The target was a lipoyl-binding domain-containing protein from Betaproteobacteria.

Target sequence: MAHFVASPAAHAGEEESEGGKLTAAMPGKVNAVLAKAGETVSKDAPLMVMEAMKMKHAINAPGDGTSSEIFYGVGDQVQEGAPLLTFEAAAV

Starting binder: PSKRLERLKERVKEEVFRNVLKIWELIRRLFPEDDEDAKKLKKELYEVFEDFQDEVEKIESEKELRRAAERAQKKLAEIFERVLKVAEERRKNQ

Predicted starting complex, target first:
Amino acid sequence: MAHFVASPAAHAGEEESEGGKLTAAMPGKVNAVLAKAGETVSKDAPLMVMEAMKMKHAINAPGDGTSSEIFYGVGDQVQEGAPLLTFEAAAV
Amino acid sequence: PSKRLERLKERVKEEVFRNVLKIWELIRRLFPEDDEDAKKLKKELYEVFEDFQDEVEKIESEKELRRAAERAQKKLAEIFERVLKVAEERRKNQ
Repeated sequence: MAHFVASPAAHAGEEESEGGKLTAAMPGKVNAVLAKAGETVSKDAPLMVMEAMKMKHAINAPGDGTSSEIFYGVGDQVQEGAPLLTFEAAAV
Repeated sequence: PSKRLERLKERVKEEVFRNVLKIWELIRRLFPEDDEDAKKLKKELYEVFEDFQDEVEKIESEKELRRAAERAQKKLAEIFERVLKVAEERRKNQ
């Protein structure tokens, strides 16, 4: 209970929110897809840009790793909670 | 309006929007899908941000912008506290 406000933002390095998937926080439209399946990226690298409430915001890599599967393309409308892509964290 | 003011407007909108995202995500975690209380809280959140965006469009000074941002953040904090209160009350009734 005490941690629920801080969960998503306080866990910027969170590996996954649903089985290695990064999910949409709210309903929106995919503005850009920057990740490529199989591409290795660094923590905080932008993977996708979403547009919600007329604001663009990036979905960033939660750590070093690889995007393995991307479920949406530019212009797609997505529901809140929709899986956007799978992300495989690099072994430390 | 100056280039500095326009850049500041964008930064402030981004900051307020980040808080909107956090609260929206919290509602999604604490309430079932399609919950009526969650719908009302999300609608309030949307309206606060929409009104804030409209206000920012008309602002011509950094002082006015700061005050508008403070009002928006206060409204978001109030919604945040209501999210916690409603979620806790629902758990006590189970």

Every structure and outcome here was computed, with designs judged at their predicted interfaces, and nothing was measured.

## Step 1: W24D/F49W

W24D/F49W was predicted to impair binding severely relative to the starting binder, which stayed our template, the best design so far. Binder W24 had rested against target M26, P27 and M53 and hydrogen-bonded to target E80, while binder F49 had touched target M53 and M55. The variant had no reliable placement. Aspartate may have cost nonpolar surface and repelled E80, or tryptophan may have crowded the methionines.

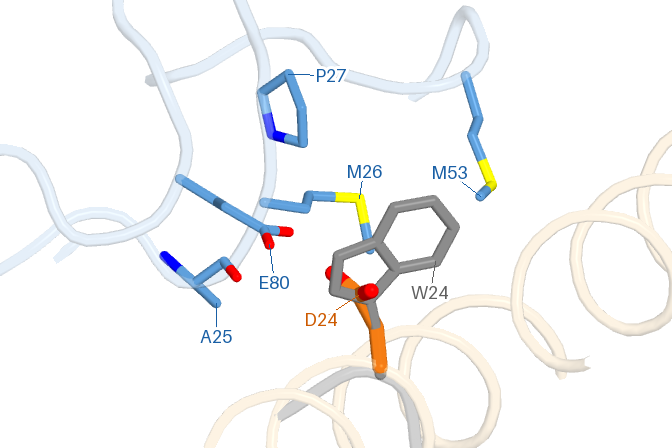
W24D overlaid on the earlier pose near target M26, P27, M53 and E80, with the old side chain gray, the new one orange and target residues blue. These views use one predicted model apiece and draw its polar contacts as dashes; the text counts only contacts that most of the models share.

## Step 2: V20I

With V20I, predicted binding was essentially unchanged. Valine and isoleucine both lay against target M53, so the extra carbon apparently fitted without adding anything useful. We kept valine.

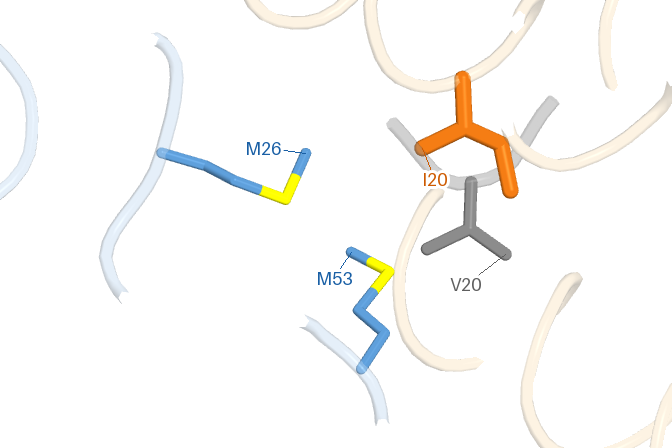
V20I beside target M26 and M53.

## Step 3: F17I

F17I made the design far less likely to bind, by the model. The binder's F17 ring had nestled among target M26, A52, M53, M55 and H57, and with isoleucine no dependable pose emerged. Being hydrophobic was apparently not enough: a shorter, branched side chain probably could not cover the same patch as a flat ring.

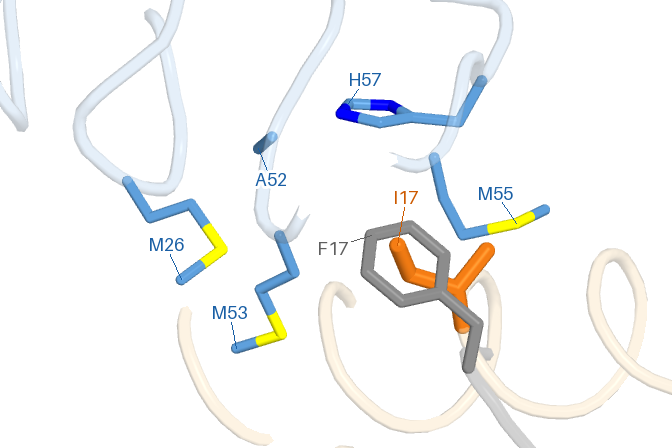
F17I among target M26, A52, M53, M55 and H57.

## Step 4: R28A/R29I/F80V

The combination R28A/R29I/F80V left predicted binding about where it was, and the template stood. Binder position 28 went from leaning on target E80 to grazing it, position 29 lost its hydrogen bond to target S7, and position 80 had no lasting contact before or after. The pose moved. Both arginines seemed dispensable here, although opposing effects could have cancelled.

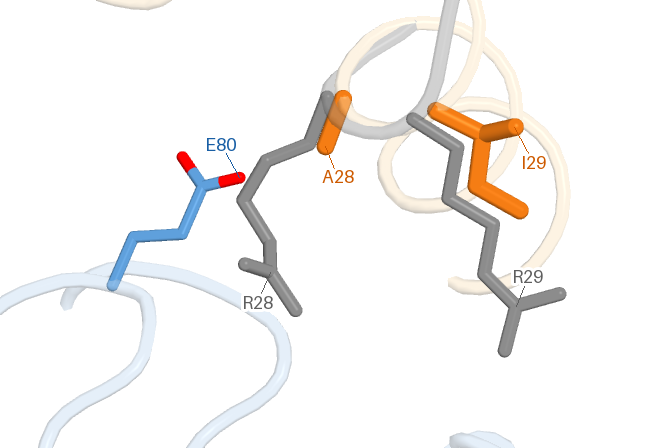
R28A/R29I with target E80, the old binder overlaid on the new pose.

## Step 5: F17Q

For F17Q, the prediction was a sharp loss of binding. The model could no longer place the binder with confidence. Glutamine offered a flexible polar amide where a ring had met target M26, M53 and M55, probably a poor partner for methionines.

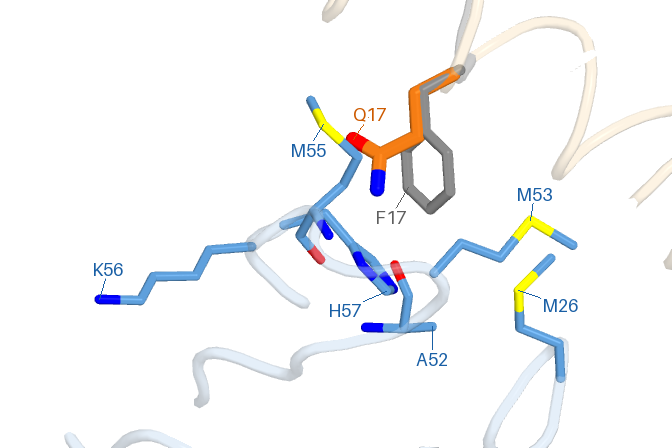
F17Q overlaid on the earlier pose, with target M26, A52, M53, M55, K56 and H57.

## Step 6: E14H/L30H/K42L

E14H/L30H/K42L was much less likely to bind, by the model, and had no trustworthy pose. In the template, binder E14 only brushed target M55, binder L30 made no stable contact, and binder K42 formed a salt bridge with target E80. Losing that charge pair was a plausible cause, but either histidine could also have disturbed the binder.

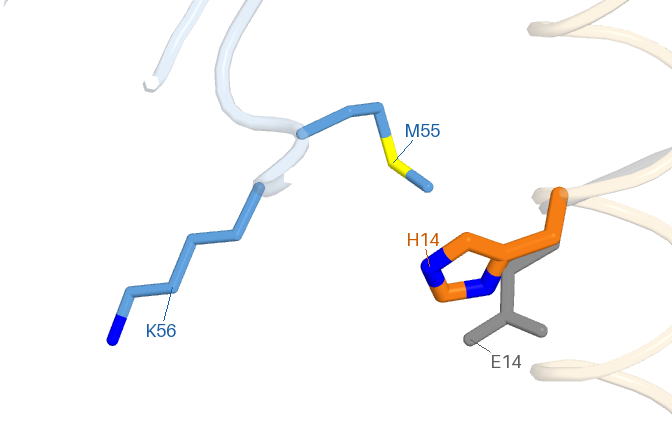
E14H overlaid on the earlier pose near target M55 and K56.

## Step 7: E14F/F17L

Pairing the mutations in E14F/F17L was predicted to impair binding badly. No convincing complex formed. A new ring at binder position 14, by the edge of target M55, did not make up for the one removed from position 17. Leucine may have underfilled that patch, though its effect was not isolated.

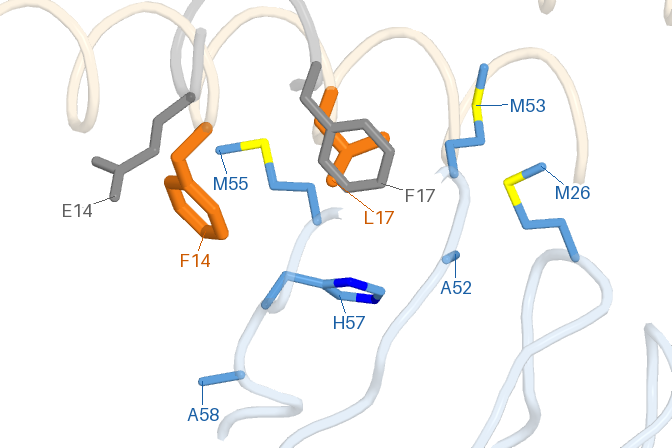
E14F/F17L with target M26, A52, M53, M55, H57 and A58.

## Step 8: F49M

F49M was predicted to improve binding and became the template. Methionine in the binder's second helix met the same target residues as phenylalanine had, M53 and M55, while the pose shifted. The contacts alone did not explain the gain. Perhaps a flexible side chain let the two surfaces settle together more comfortably.

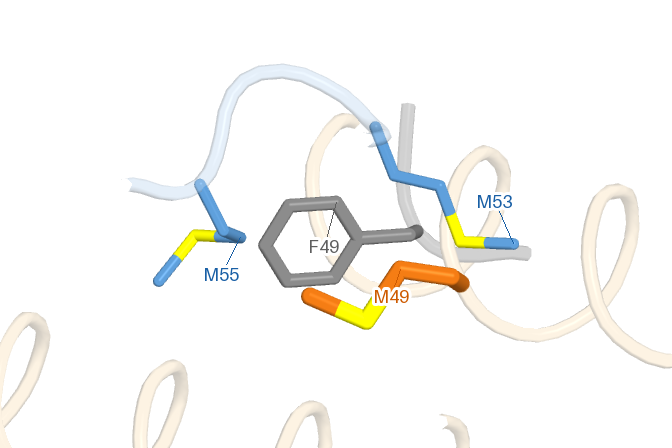
F49M against target M53 and M55.

## Step 9: F17Y/R28Q/M49Y

By the model, F17Y/R28Q/M49Y was far less likely to bind than the new template. Its placement was uncertain. The mutations added a hydroxyl to the binder ring facing target M26 and H57, removed the salt bridge binder R28 now made with target E80, and put a ring back beside target M53 and M55. Any of these could have contributed.

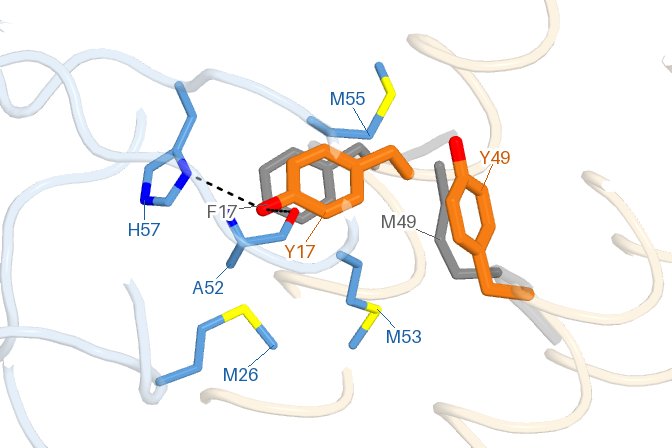
F17Y/M49Y near target M26, A52, M53, M55 and H57.

## Step 10: I23Y/W24E

A large drop in predicted binding followed I23Y/W24E. Binder I23 had no regular partner, but W24 had covered target M26, P27 and M53 and hydrogen-bonded to target E80 and the A25 backbone. No reliable pose remained. As in step 1, an acid had replaced tryptophan beside an acidic target residue, a likely mismatch, though both times another mutation came along.

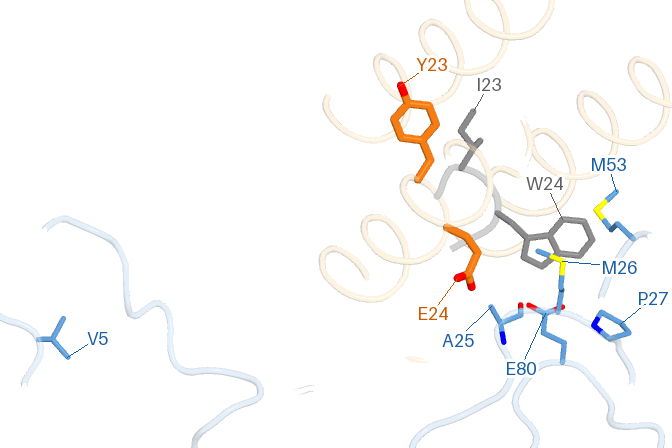
I23Y/W24E with target V5, A25, M26, P27, M53 and E80.

## Step 11: F17L/Q73E

F17L/Q73E was predicted to impair binding heavily. Binder Q73, in the third helix, had only skimmed target V5, whereas F17 sat at the heart of the contact with the target's methionines. As in step 7, the model found no secure placement, making the shared F17L the likelier cause.

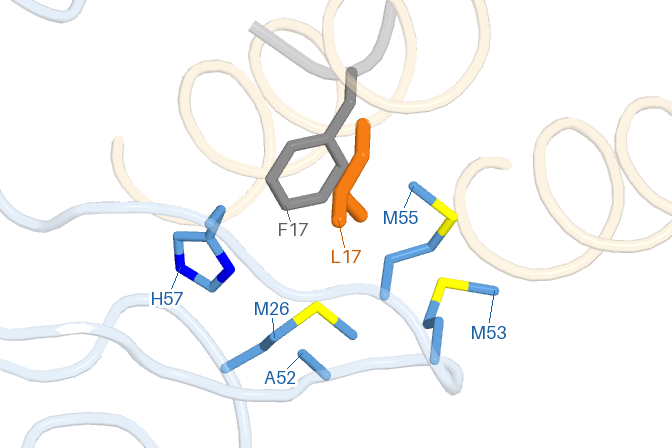
F17L among target M26, A52, M53, M55 and H57.

## Step 12: Q73Y

Q73Y was about as likely to bind as the template, by the model. Tyrosine rested on target H3, where glutamine had just reached target V5, and the pose shifted. This new contact near the target's N-terminus brought no clear benefit, so it was not carried forward.

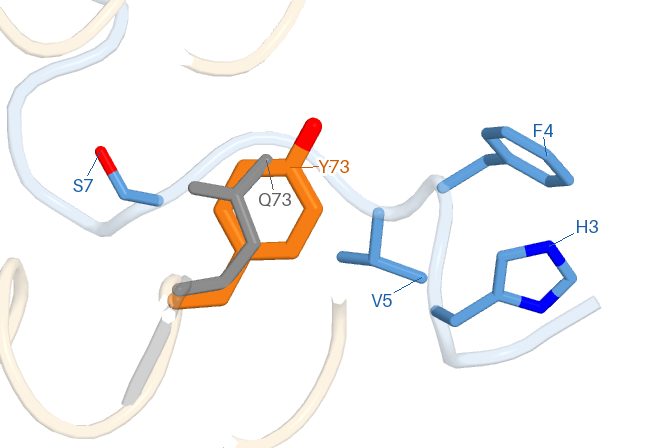
Q73Y near target H3, F4, V5 and S7, the old binder overlaid on the new pose.

## Step 13: L76F

The single mutation L76F was predicted to impair binding. Neither side chain touched the target consistently, so the contacts offered no explanation. The larger ring may have disturbed how the binder's third helix packed against the others.

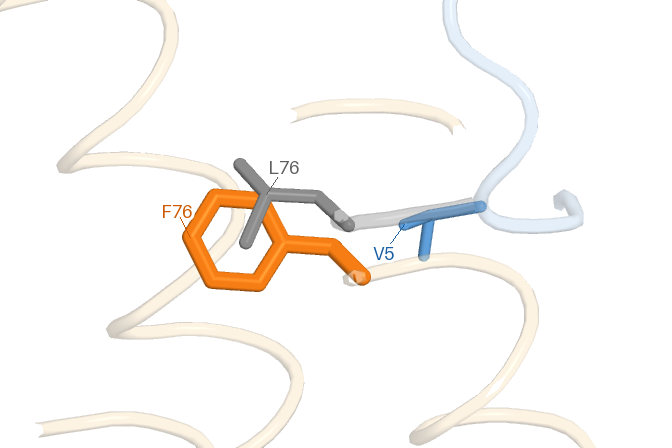
L76F with target V5.

## Step 14: K13Y

Predicted binding fell steeply with K13Y. Tyrosine still lay against target M55, as lysine had, so no lost partner accounted for it. This spot may have suited lysine's slender chain or positive charge better than a rigid ring.

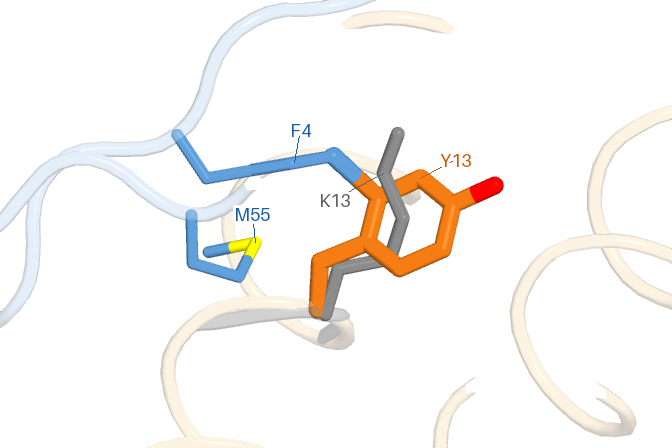
K13Y near target F4 and M55, the old binder overlaid on the new pose.

## Step 15: F17N

F17N left the design much less likely to bind, by the model. Small, polar asparagine gave no dependable pose where phenylalanine had spanned target M26, A52, M53, M55 and H57. Together with isoleucine and glutamine, it suggested that both shape and nonpolar character mattered at binder position 17.

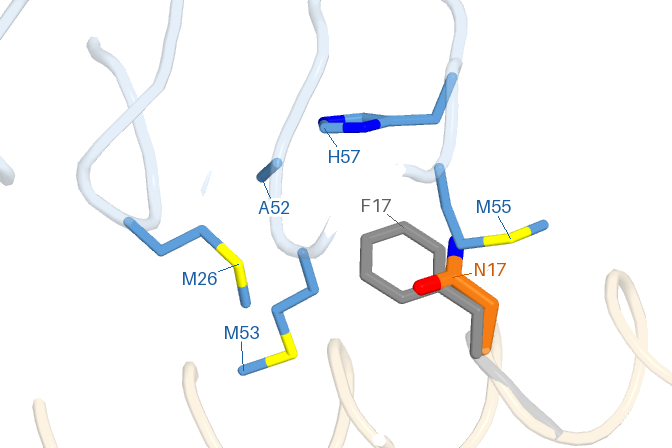
F17N overlaid on the earlier pose, with target M26, A52, M53, M55 and H57.

## Step 16: R28K

R28K was predicted to impair binding. Lysine kept the charge and still touched target E80, but the salt bridge disappeared, the pose moved, and binder A77 lost contact with target F4. Since a variant with alanine at position 28 had held level in step 4, on an earlier template, the rearrangement may have mattered as much as the bridge.

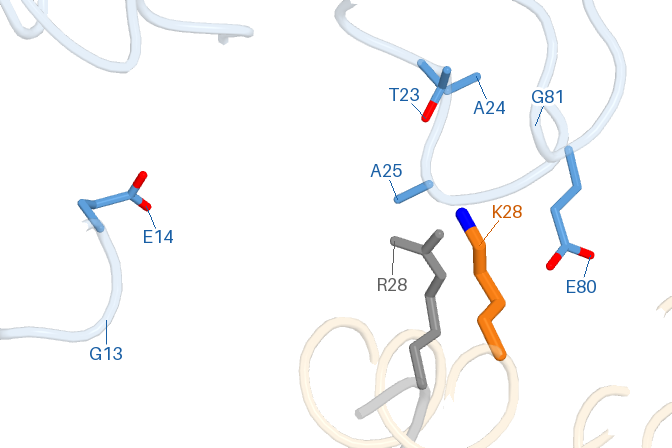
R28K with target G13, E14, A24, A25 and E80.

## Step 17: F17Y/V20K

With F17Y/V20K, the model rated binding far less likely. It found no credible pose. Both binder positions had pressed on target M53, and the mutations brought a hydroxyl and a charge to that nonpolar surface. Burying either was probably costly, but the two could not be separated.

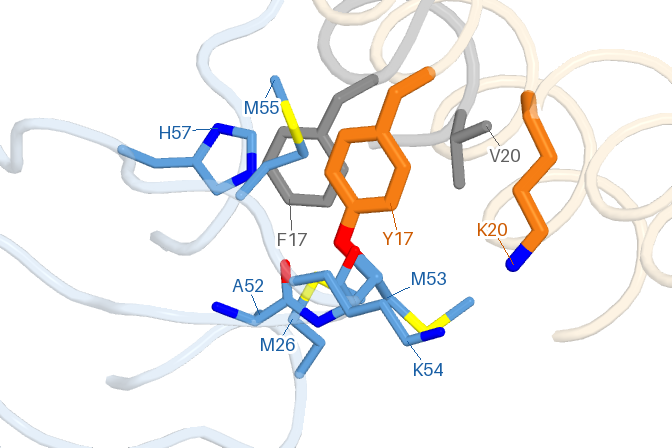
F17Y/V20K near target M26, A52, M53, K54, M55 and H57.

## Step 18: R18M/E25K/R28N

R18M/E25K/R28N was predicted to improve binding, and we carried all three mutations forward. Binder E25 had touched target G13 and A25 and hydrogen-bonded to the backbone of target E14, but lay close to that residue's negative charge. Lysine instead rested on target E16 and A25, plausibly relieving repulsion along this acidic loop.

Binder N28 traded arginine's salt bridge for hydrogen bonds to target E80 and the target's A25 backbone. Binder position 18 had no lasting contact either way. No mutation could be credited alone.

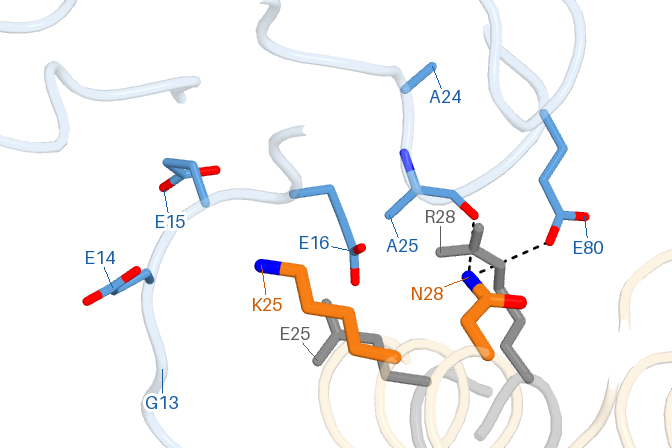
E25K/R28N with target G13, E14, E15, E16, A24, A25 and E80.

## Step 19: E14Q/K22G

E14Q/K22G made the design more likely to bind, by the model, and became the template. Binder E14 had only grazed target M55, whereas Q14 packed against it and hydrogen-bonded to the backbone of target K56. Binder K22 had leaned on target A12, while G22 lightly touched target P8, H11 and A12.

Nearby, binder N19 gained a hydrogen bond to the target's A9 backbone, and binder L21 and I23 met target A12 and P8, respectively. Binder N28 lost its hydrogen bond to target E80. Removing the lysine side chain may have let the target's short helix approach, though neither mutation was tested alone.

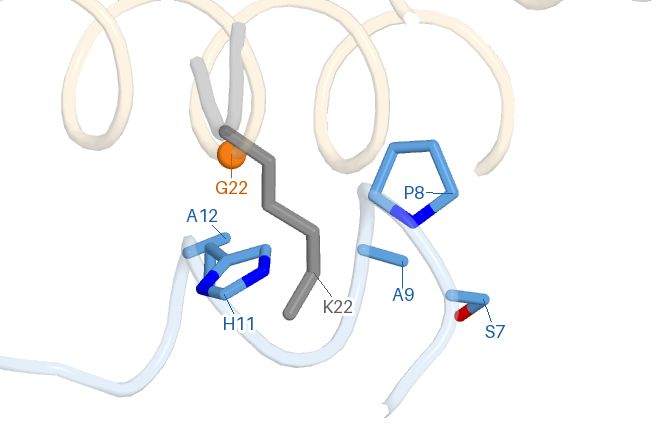
K22G beside target S7, P8, A9, H11 and A12.

## The final design

The best design overall carried E14Q/R18M/K22G/E25K/R28N/F49M. It had a confidently modelled interface and was predicted to bind far better than the starting binder.

Final binder: PSKRLERLKERVKQEVFMNVLGIWKLINRLFPEDDEDAKKLKKELYEVMEDFQDEVEKIESEKELRRAAERAQKKLAEIFERVLKVAEERRKNQ

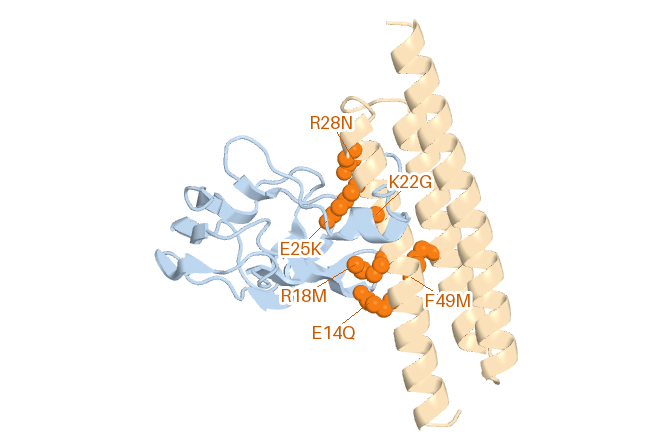
The final complex, with the target pale blue, the binder pale orange and side chains that differ from the start as orange spheres.

## What this target wanted

The predictions favored a nonpolar core over target M26, A52, M53, M55 and H57. Binder position 17 needed phenylalanine, as every design replacing it fared far worse. Around it, the model favored valine or isoleucine at 20, methionine over phenylalanine at 49, and lysine over tyrosine at 13. Binder L21 and Y46 completed the patch, and W24 combined nonpolar packing with hydrogen bonds to target E80 and the A25 backbone.

At the rim, the favored design had binder K25 and N28 along the target's acidic loop, with salt bridges from binder R29 to target E14 and binder K42 to target E80. It also had an amide at binder position 14 for the target's K56 backbone, and glycine at 22 beside the target's short helix. The support for these choices came from combined mutations.

The predictions argued against acids at binder position 24 and charge at 20, both seen only in combinations, and against lysine at 28 or phenylalanine at 76. Keeping a residue's charge or hydrophobicity was no guarantee of keeping its fit.